# Designing a nanobody against a bacterial GATA-type domain protein

The target, a bacterial GATA-type domain-containing protein: MCWGIECNNGWYELLSSVCWRIFQHEKNIADRVRIRNENNKENDQSDLEYIPVKFDQIKEKFGGLRIYYSGGDDYVEGVVGMAEEYSYKVCEVCGNSGKPNKGGWITTLCNNCRNKDEKWIPPEFPG

The starting nanobody: QVQLQESGGGLVQAGGSLRLSCAASGTSDYIFYTGWYRQAPGKEREFVATIFSFDLTIYADSVKGRFTISRDNAKNTVYLQMNSLKPEDTAVYYCAVSVTPLSSPDETYKYWGQGTQVTVSS

In silico complex, binder last:
Amino acid sequence: MCWGIECNNGWYELLSSVCWRIFQHEKNIADRVRIRNENNKENDQSDLEYIPVKFDQIKEKFGGLRIYYSGGDDYVEGVVGMAEEYSYKVCEVCGNSGKPNKGGWITTLCNNCRNKDEKWIPPEFPG
Amino acid sequence: QVQLQESGGGLVQAGGSLRLSCAASGTSDYIFYTGWYRQAPGKEREFVATIFSFDLTIYADSVKGRFTISRDNAKNTVYLQMNSLKPEDTAVYYCAVSVTPLSSPDETYKYWGQGTQVTVSS
């Protein structure tokens, strides 16, 4: 079962890109195994030991996207890491260019979303 | 080619529930995402919910907490459970599947259903 998403929709396109890269990566691994099996060739052990990604939790933390997952490999770690770093440039609410505020409770927003005087309540840990 | 069959629409009173189904046939290997969209008369089609291959789900703000998207991979079927329905949810609901990323300009790999009517009476 998948945990719900505990951030606003502004990071939706970033998350979809993460999913796409991992999807292609896992398809490539599976295709290599299938093709080598069909040709009676040995497989790389790392391909055989690969555990598919399962997302556990996706949330905002200190103004940035945080993606918790199991499985994967160094490739997946790189994809997730880049997305988490880039999220500090993306408005969490609308997805336009954004930046973290200074001091206090950190959020990453564009000027428009910040200036709407919205009261953003940070996510609490689920009960 | 992928063919989609939506079902589960109908007339329901406000506060009620419906479950929509989107069954894919033809070839369903490597479907990256399935999404639900809706269109009320005279309005633009709007996003409702998406499920990706990792069961990661995204919802429009207007339906969060009320709608749940899910998948049964054995049946190649995606469901939209719609609870606490409001008259504003009245629309034709369409499912769409894609084997390419969301931002891809190549629409030849995005397939749409014919739609199912949902009517919520007050």
């Amino acid at each position: 079962m998948c945990w719900g998403i505990e951030c606003n929709n502004g990071w939706y396109e970033l998350l979809s890109s993460v999913c796409w890269r991992i999807f292609q990566h896992e398809k490539n691994i599976a295709d290599r195994v299938r093709i080598r099996n069909e040709n009676n060739k040995e497989n790389d052990q790392s391909d055989l030991e690969y555990i598919p990604v399962k997302f556990d939790q996706i949330k905002e933390k200190f103004g940035g996207l945080r993606i918790y997952y199991s499985g994967g490999d160094d490739y997946v770690e790189g994809v997730v890491g880049m997305a988490e770093e880039y999220s500090y440039k993306v408005c969490e609410v609308c997805g336009n260019s954004g930046k973290p505020n200074k001091g206090g409770w950190i959020t990453t927003l564009c000027n428009n979303c910040r200036n709407k005087d919205e009261k953003w309540i940070p996510p609490e840990f689920p009960g | 080619q992928v063919q989609l069959q939506e079902s589960g629409g109908g007339l329901v009173q406000a506060g009620g529930s419906l479950r929509l189904s989107c069954a894919a046939s033809g070839t369903s290997d490597y479907i990256f995402y399935t999404g639900w969209y809706r269109q009320a008369p005279g309005k633009e089609r709007e996003f409702v919910a998406t499920i990706f291959s990792f069961d990661l789900t995204i919802y429009a703000d207007s339906v969060k907490g009320r709608f749940t998207i899910s998948r049964d991979n054995a049946k190649n079927t995606v469901y939209l459970q719609m609870n606490s329905l409001k008259p504003e949810d009245t629309a034709v609901y369409y499912c769409a599947v894609s084997v390419t990323p969301l931002s891809s300009p190549d629409e030849t790999y995005k397939y749409w259903g014919q739609g199912t009517q949902v009517t919520v009476s007050s």

At the start, the nanobody's CDR1, CDR2 and CDR3 loops meet a helical face of the target bearing Y12, S16, C19, W20 and F23. CDR2 also reaches the target's I5 and N9 in loops, and its F55 and I58 in strands.

Every structure and outcome here is computed by a model, not measured. Each trial makes replacements in the baseline, the best design so far. Numbering runs sequentially along each chain, without an antibody scheme.

## Trial 1: CDR1 and CDR2

Q: Binder Y30 rests against the target's F23 and K27, while D55 grazes its C2. What do Y30K and D55L do?

A: Predicted affinity decreases sharply, and no reliable pose emerges. Lysine may cost ring packing and put like charge beside the target's K27, though D55L could share the blame.

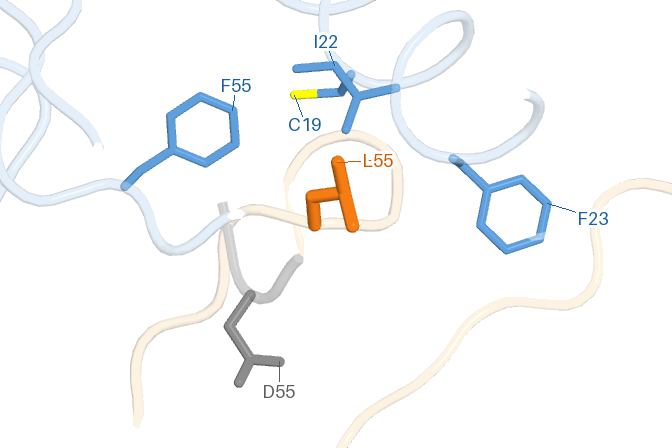
D55L near target C19, I22, F23 and F55, with the old side chain gray, the new one orange and target residues blue. Throughout, dashed lines are the polar contacts of just the one model drawn; the discussion ignores those that don't recur across predictions.

## Trial 2: CDR1

Q: Binder I31 brushes the target's F23, and F32 lies against its C19, W20 and F23. How do I31L and F32R fare?

A: The variant is a poorer predicted binder. The pose shifts, L31 finds no lasting contact, and R32 forms a salt bridge to target E13 and a hydrogen bond to S16. These polar links apparently cannot replace a ring on that hydrophobic patch.

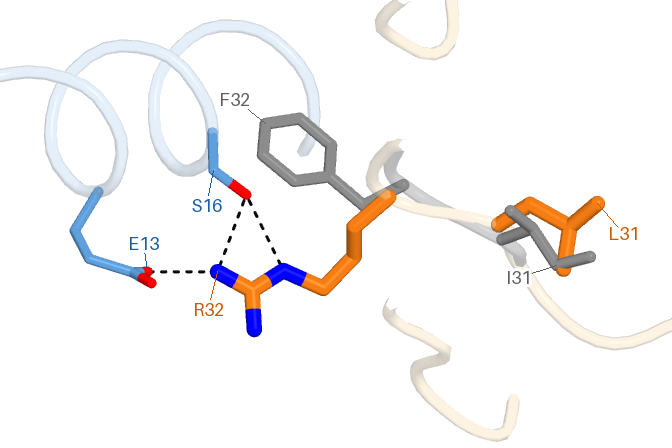
F32R and I31L with target E13 and S16, the old binder overlaid on the new pose.

## Trial 3: CDR2 and CDR3

Q: Binder F54 sits among the target's C19, I22, F23, E26 and F55. In CDR3, P101 touches target W20, and L102 touches Y12 and S16. What follows from F54Y, P101G and L102A?

A: Predicted affinity is far lower, with no dependable placement. Trimming two neighboring CDR3 side chains may remove too much support at once, but the three effects cannot be separated.

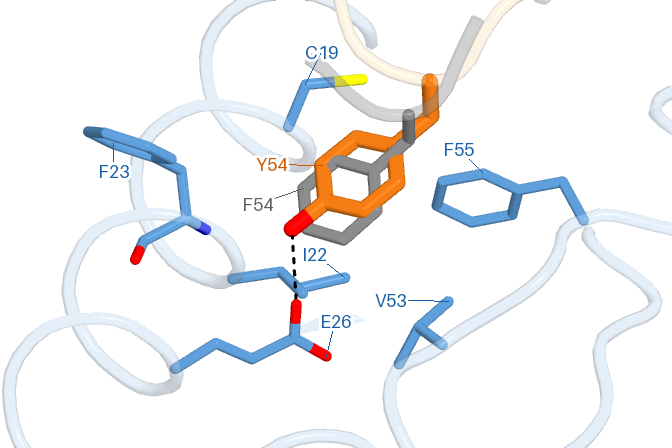
F54Y with target C19, I22, F23, E26 and F55.

## Trial 4: CDR1 and CDR2

Q: Binder F32 and F54 both touch the target's C19 and F23. What happens with F32Y and F54S?

A: The pair is expected to reduce affinity greatly, and the pose becomes uncertain. Tyrosine keeps a ring, so the likelier cause is serine, too small to fill F54's largely hydrophobic pocket.

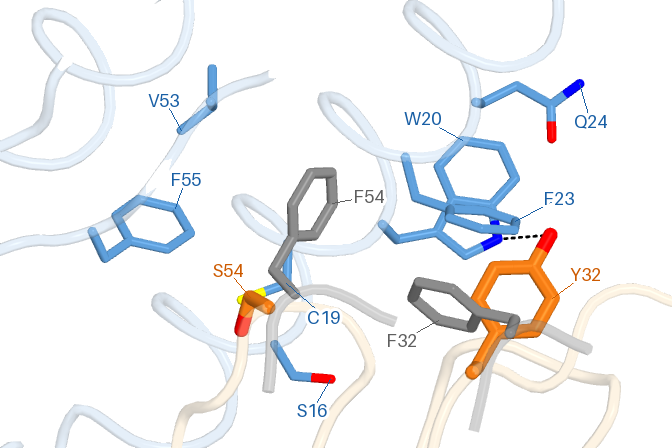
F54S and F32Y with target C19, W20, F23 and F55.

## Trial 5: CDR2

Q: Binder F52 contacts the target's Y12 and S16, and L56 contacts its I5, C19 and I58. What about F52L with L56F?

A: Predicted affinity is about unchanged, so the baseline stays. L52 keeps only target S16, while F56 adds W3, L15 and F55. Packing lost at one position may offset packing gained at the other.

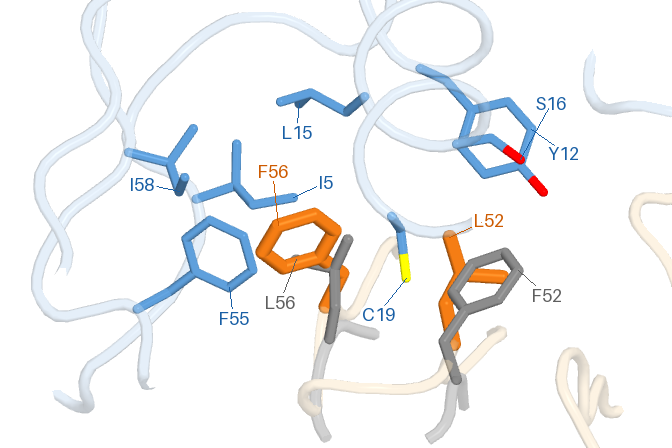
L56F and F52L with target I5, Y12, L15, S16, C19, F55 and I58.

## Trial 6: CDR2 and CDR3

Q: Binder F52 meets target Y12 and S16, Y59's backbone hydrogen-bonds to target N9, and P101 meets target W20. What do F52Y, Y59D and P101A bring?

A: This is a much poorer predicted binder, without a trustworthy pose. The contacts don't identify a cause, especially since aspartate could in principle keep Y59's backbone bond.

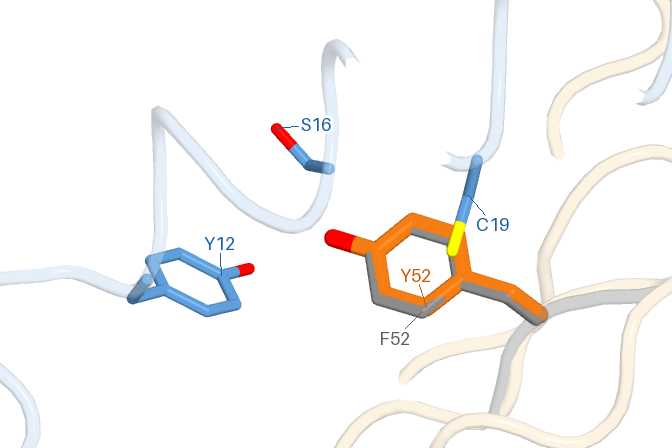
F52Y with target Y12, S16 and C19, the variant overlaid on the baseline's pose.

## Trial 7: CDR2

Q: Binder S53 touches the target's F23, and binder I58 touches its I5 and Y12. How do S53Y and I58F fare?

A: Predicted affinity increases, and both join the baseline. Y53 lies on target F23, and F58 on Y12 and L15. Binder Y37, F47 and L102 also pick up P123 in the target's C-terminal tail. The larger rings probably cover the hydrophobic helix face more fully, though neither is tested alone.

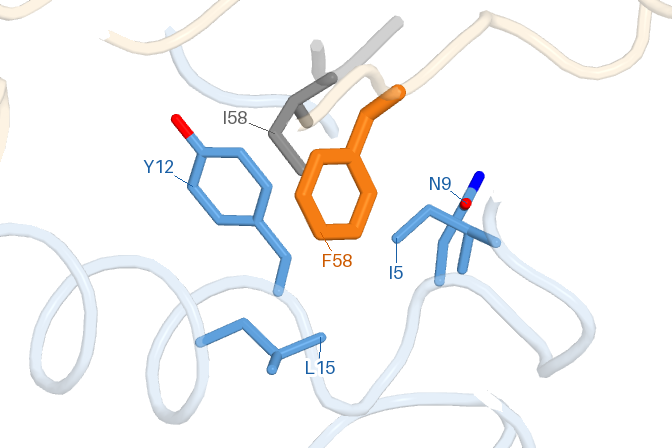
I58F with target I5, N9, Y12 and L15.

## Trial 8: CDR2

Q: Binder Y53 rests on target F23, and F54 occupies the pocket between the target's helix and its F55. What do Y53Q and F54E do?

A: Predicted affinity decreases steeply, and the model cannot settle on a pose. Two rings are gone, and glutamate would put a negative charge in a greasy pocket beside the target's E26, a plausible penalty.

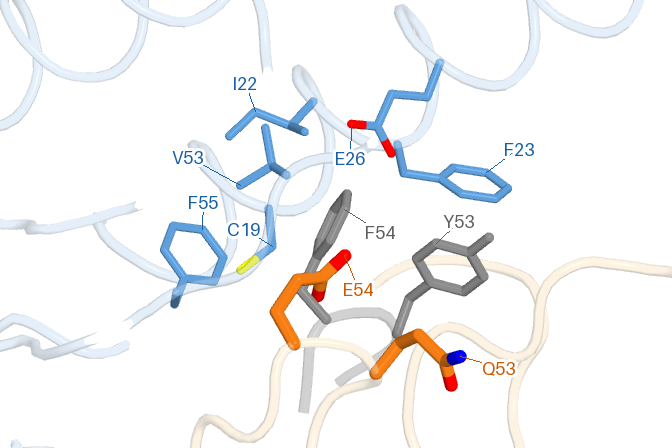
F54E and Y53Q with target C19, I22, F23, E26 and F55.

## Trial 9: all three CDRs

Q: Binder Y33 leans on target F125, V97 skims it, and Y53 covers target F23. What comes of Y33F, Y53R and V97L?

A: Predicted affinity holds roughly level, and the baseline stays. Each new residue keeps its predecessor's partner, although binder Y37 and F47 lose target P123. Arginine's long side chain may stand in for a ring against F23.

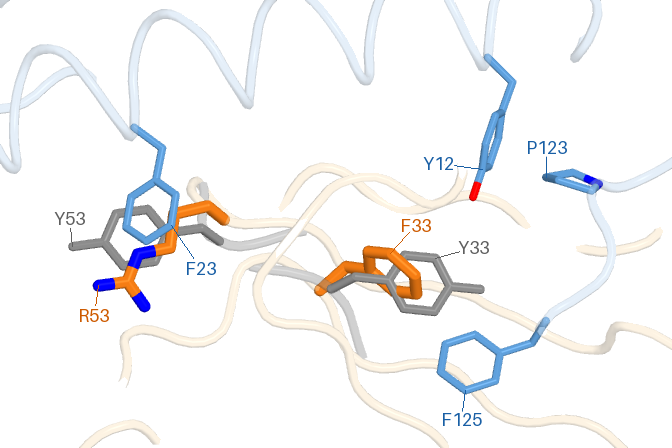
Y33F and Y53R with target Y12, F23, P123 and F125.

## Trial 10: CDR3

Q: Binder S98 touches the target's F125. What does S98L do on its own?

A: It is expected to enhance affinity and enters the baseline. L98 still meets F125, probably offering that ring a better nonpolar surface. The pose shifts too: binder T100 moves from target W20 to F23, D61 hydrogen-bonds to target N9, and two hydrogen bonds to the tail disappear. The benefit may therefore extend beyond local packing.

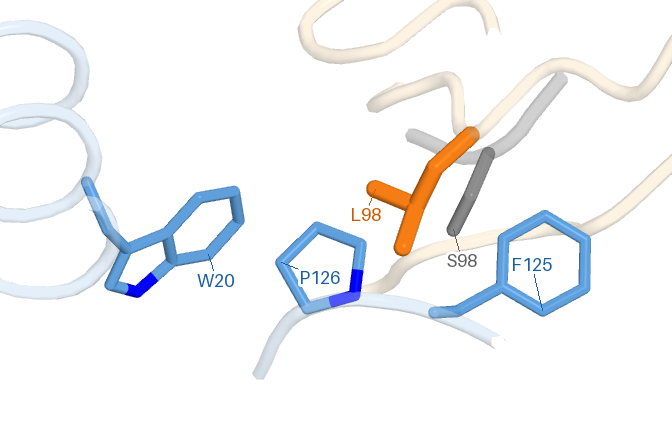
S98L with target W20, F125 and P126.

## Trial 11: all three CDRs

Q: Binder Y33 lies against target F125 and P126, D55 has no consistent partner, and P101's backbone hydrogen-bonds to target K27. What follows from Y33T, D55G and P101G?

A: Predicted affinity is higher, and all three are carried forward. T33 hydrogen-bonds to the backbone of target P126 and packs against P126 and G127. G55 grazes target C2 and W3, while G101 keeps the K27 bond. Binder Y37 also gains contacts with target P123 and P126, so the smaller threonine may let the tail settle closer.

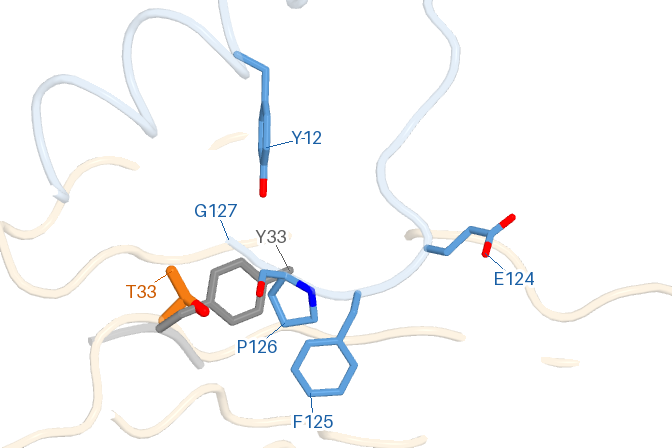
Y33T with target Y12, E124, F125, P126 and G127.

## Trial 12: CDR2 and CDR3

Q: Binder F54 fills its pocket beside target E26, and T100 touches target W20 and F23. What happens with F54Y and T100V?

A: The result is a better predicted binder and becomes the baseline. Y54 keeps the pocket contacts and adds hydrogen bonds to target E26 and the backbone of F23. V100 extends its packing to target K27. These gains seem to outweigh hydrogen bonds lost elsewhere. F54Y and P101G both appeared in trial 3, so that drop probably reflects L102A or the different surrounding sequence.

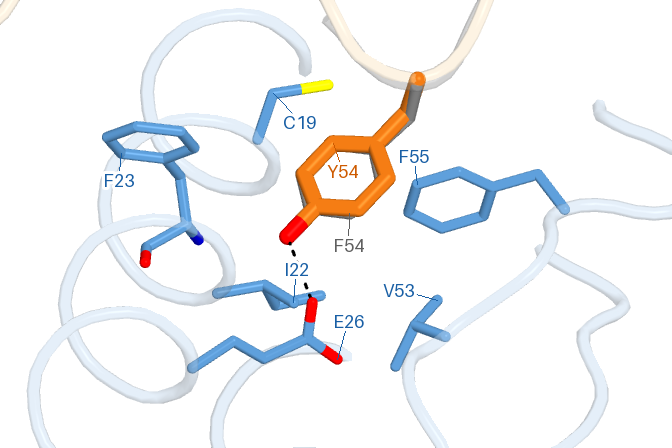
F54Y with target C19, I22, F23, E26 and F55.

## Trial 13: CDR1 and CDR3

Q: Binder F32 covers target C19, W20 and F23, while Y111 only brushes target F125. What about F32Y with Y111E?

A: There is little change in predicted affinity, and neither is kept. Y32 retains the packing and hydrogen-bonds to the backbone of target C19 and W20, while E111 stays peripheral. The new bonds may merely repay the cost of taking a hydroxyl out of water.

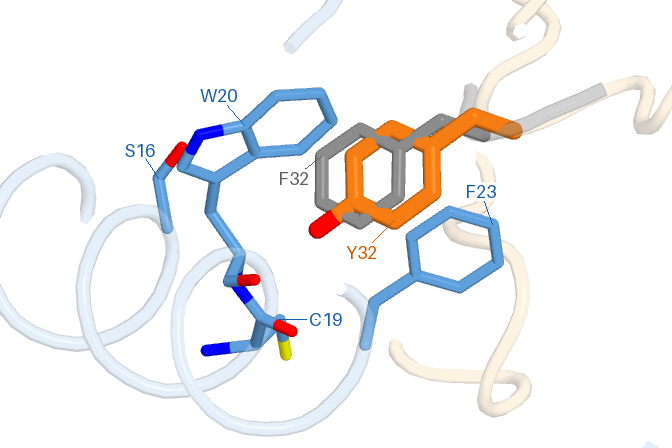
F32Y with target S16, C19, W20 and F23.

## Trial 14: CDR1 and CDR2

Q: Binder F32 covers target C19, W20 and F23, G55 now shares a backbone hydrogen bond with target W3, and F58 meets target I5, Y12 and L15. How do F32Y, G55E and F58L fare?

A: Predicted affinity is lower. Y32 makes its hydrogen bonds again, but E55 loses the W3 bond and L58 loses L15. Since F32Y was tolerated in trial 13, the CDR2 replacements are the likelier cause. Glycine may allow a backbone shape that glutamate resists.

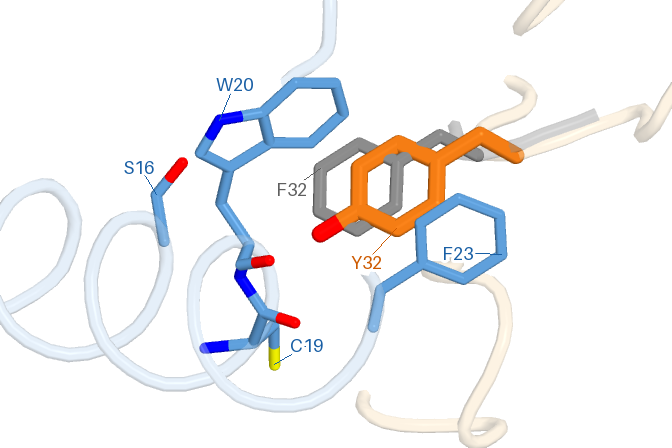
F32Y beside target S16, C19, W20 and F23.

## Trial 15: CDR2 and CDR3

Q: Binder Y53 rests on target F23, F58 on target I5, Y12 and L15, and L98 on target F125. What do Y53S, F58I and L98Y do?

A: Together they are expected to reduce affinity. S53 loses its hold on F23 and binder I58 loses L15, although Y98 adds target W20. Undoing trial 7 probably explains the decline, but L98Y's share is unknown.

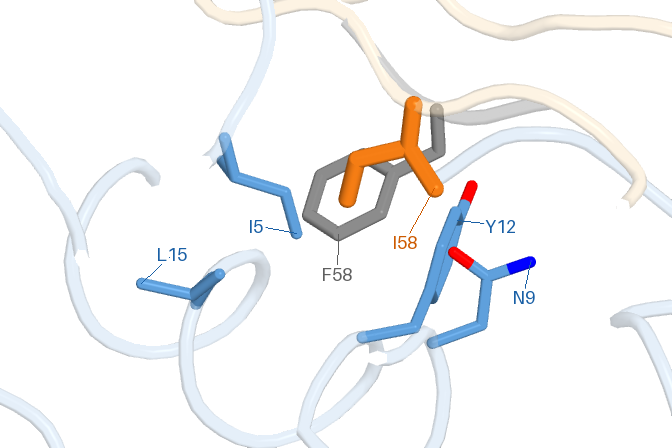
F58I with target I5, N9, Y12 and L15.

## The final design

The best design comes from trial 12 and carries Y33T, S53Y, F54Y, D55G, I58F, S98L, T100V and P101G. Its predicted affinity is far higher than the starting nanobody's, and its interface is modelled with confidence.

The final sequence: QVQLQESGGGLVQAGGSLRLSCAASGTSDYIFTTGWYRQAPGKEREFVATIFYYGLTFYADSVKGRFTISRDNAKNTVYLQMNSLKPEDTAVYYCAVLVVGLSSPDETYKYWGQGTQVTVSS

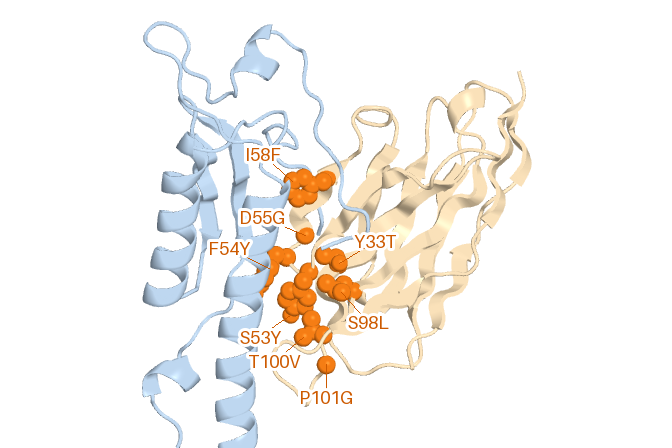
The final complex, with the target pale blue, the binder pale orange and side chains that differ from the start as orange spheres.

## What this target wants

Along the target's helix, the predictions favor broad hydrophobic coverage. That means rings at binder positions 30, 32 and 58, a large side chain at 53, and nonpolar residues at 52, 56 and 100. The pocket around binder position 54 appears to need a ring, with tyrosine also reaching target E26.

At the edges, the predictions favor glycine at binder 55, where the backbone pairs with target W3. Against the target's tail they favor threonine at 33 and leucine at 98, supported by framework Y37, F47 and W112.

The predictions argue against small or acidic residues at binder 54, positive charge at 30 or 32, and smaller side chains at 58, though each was tested alongside other replacements. Extra hydrogen bonds look most useful when the packing beneath them is preserved.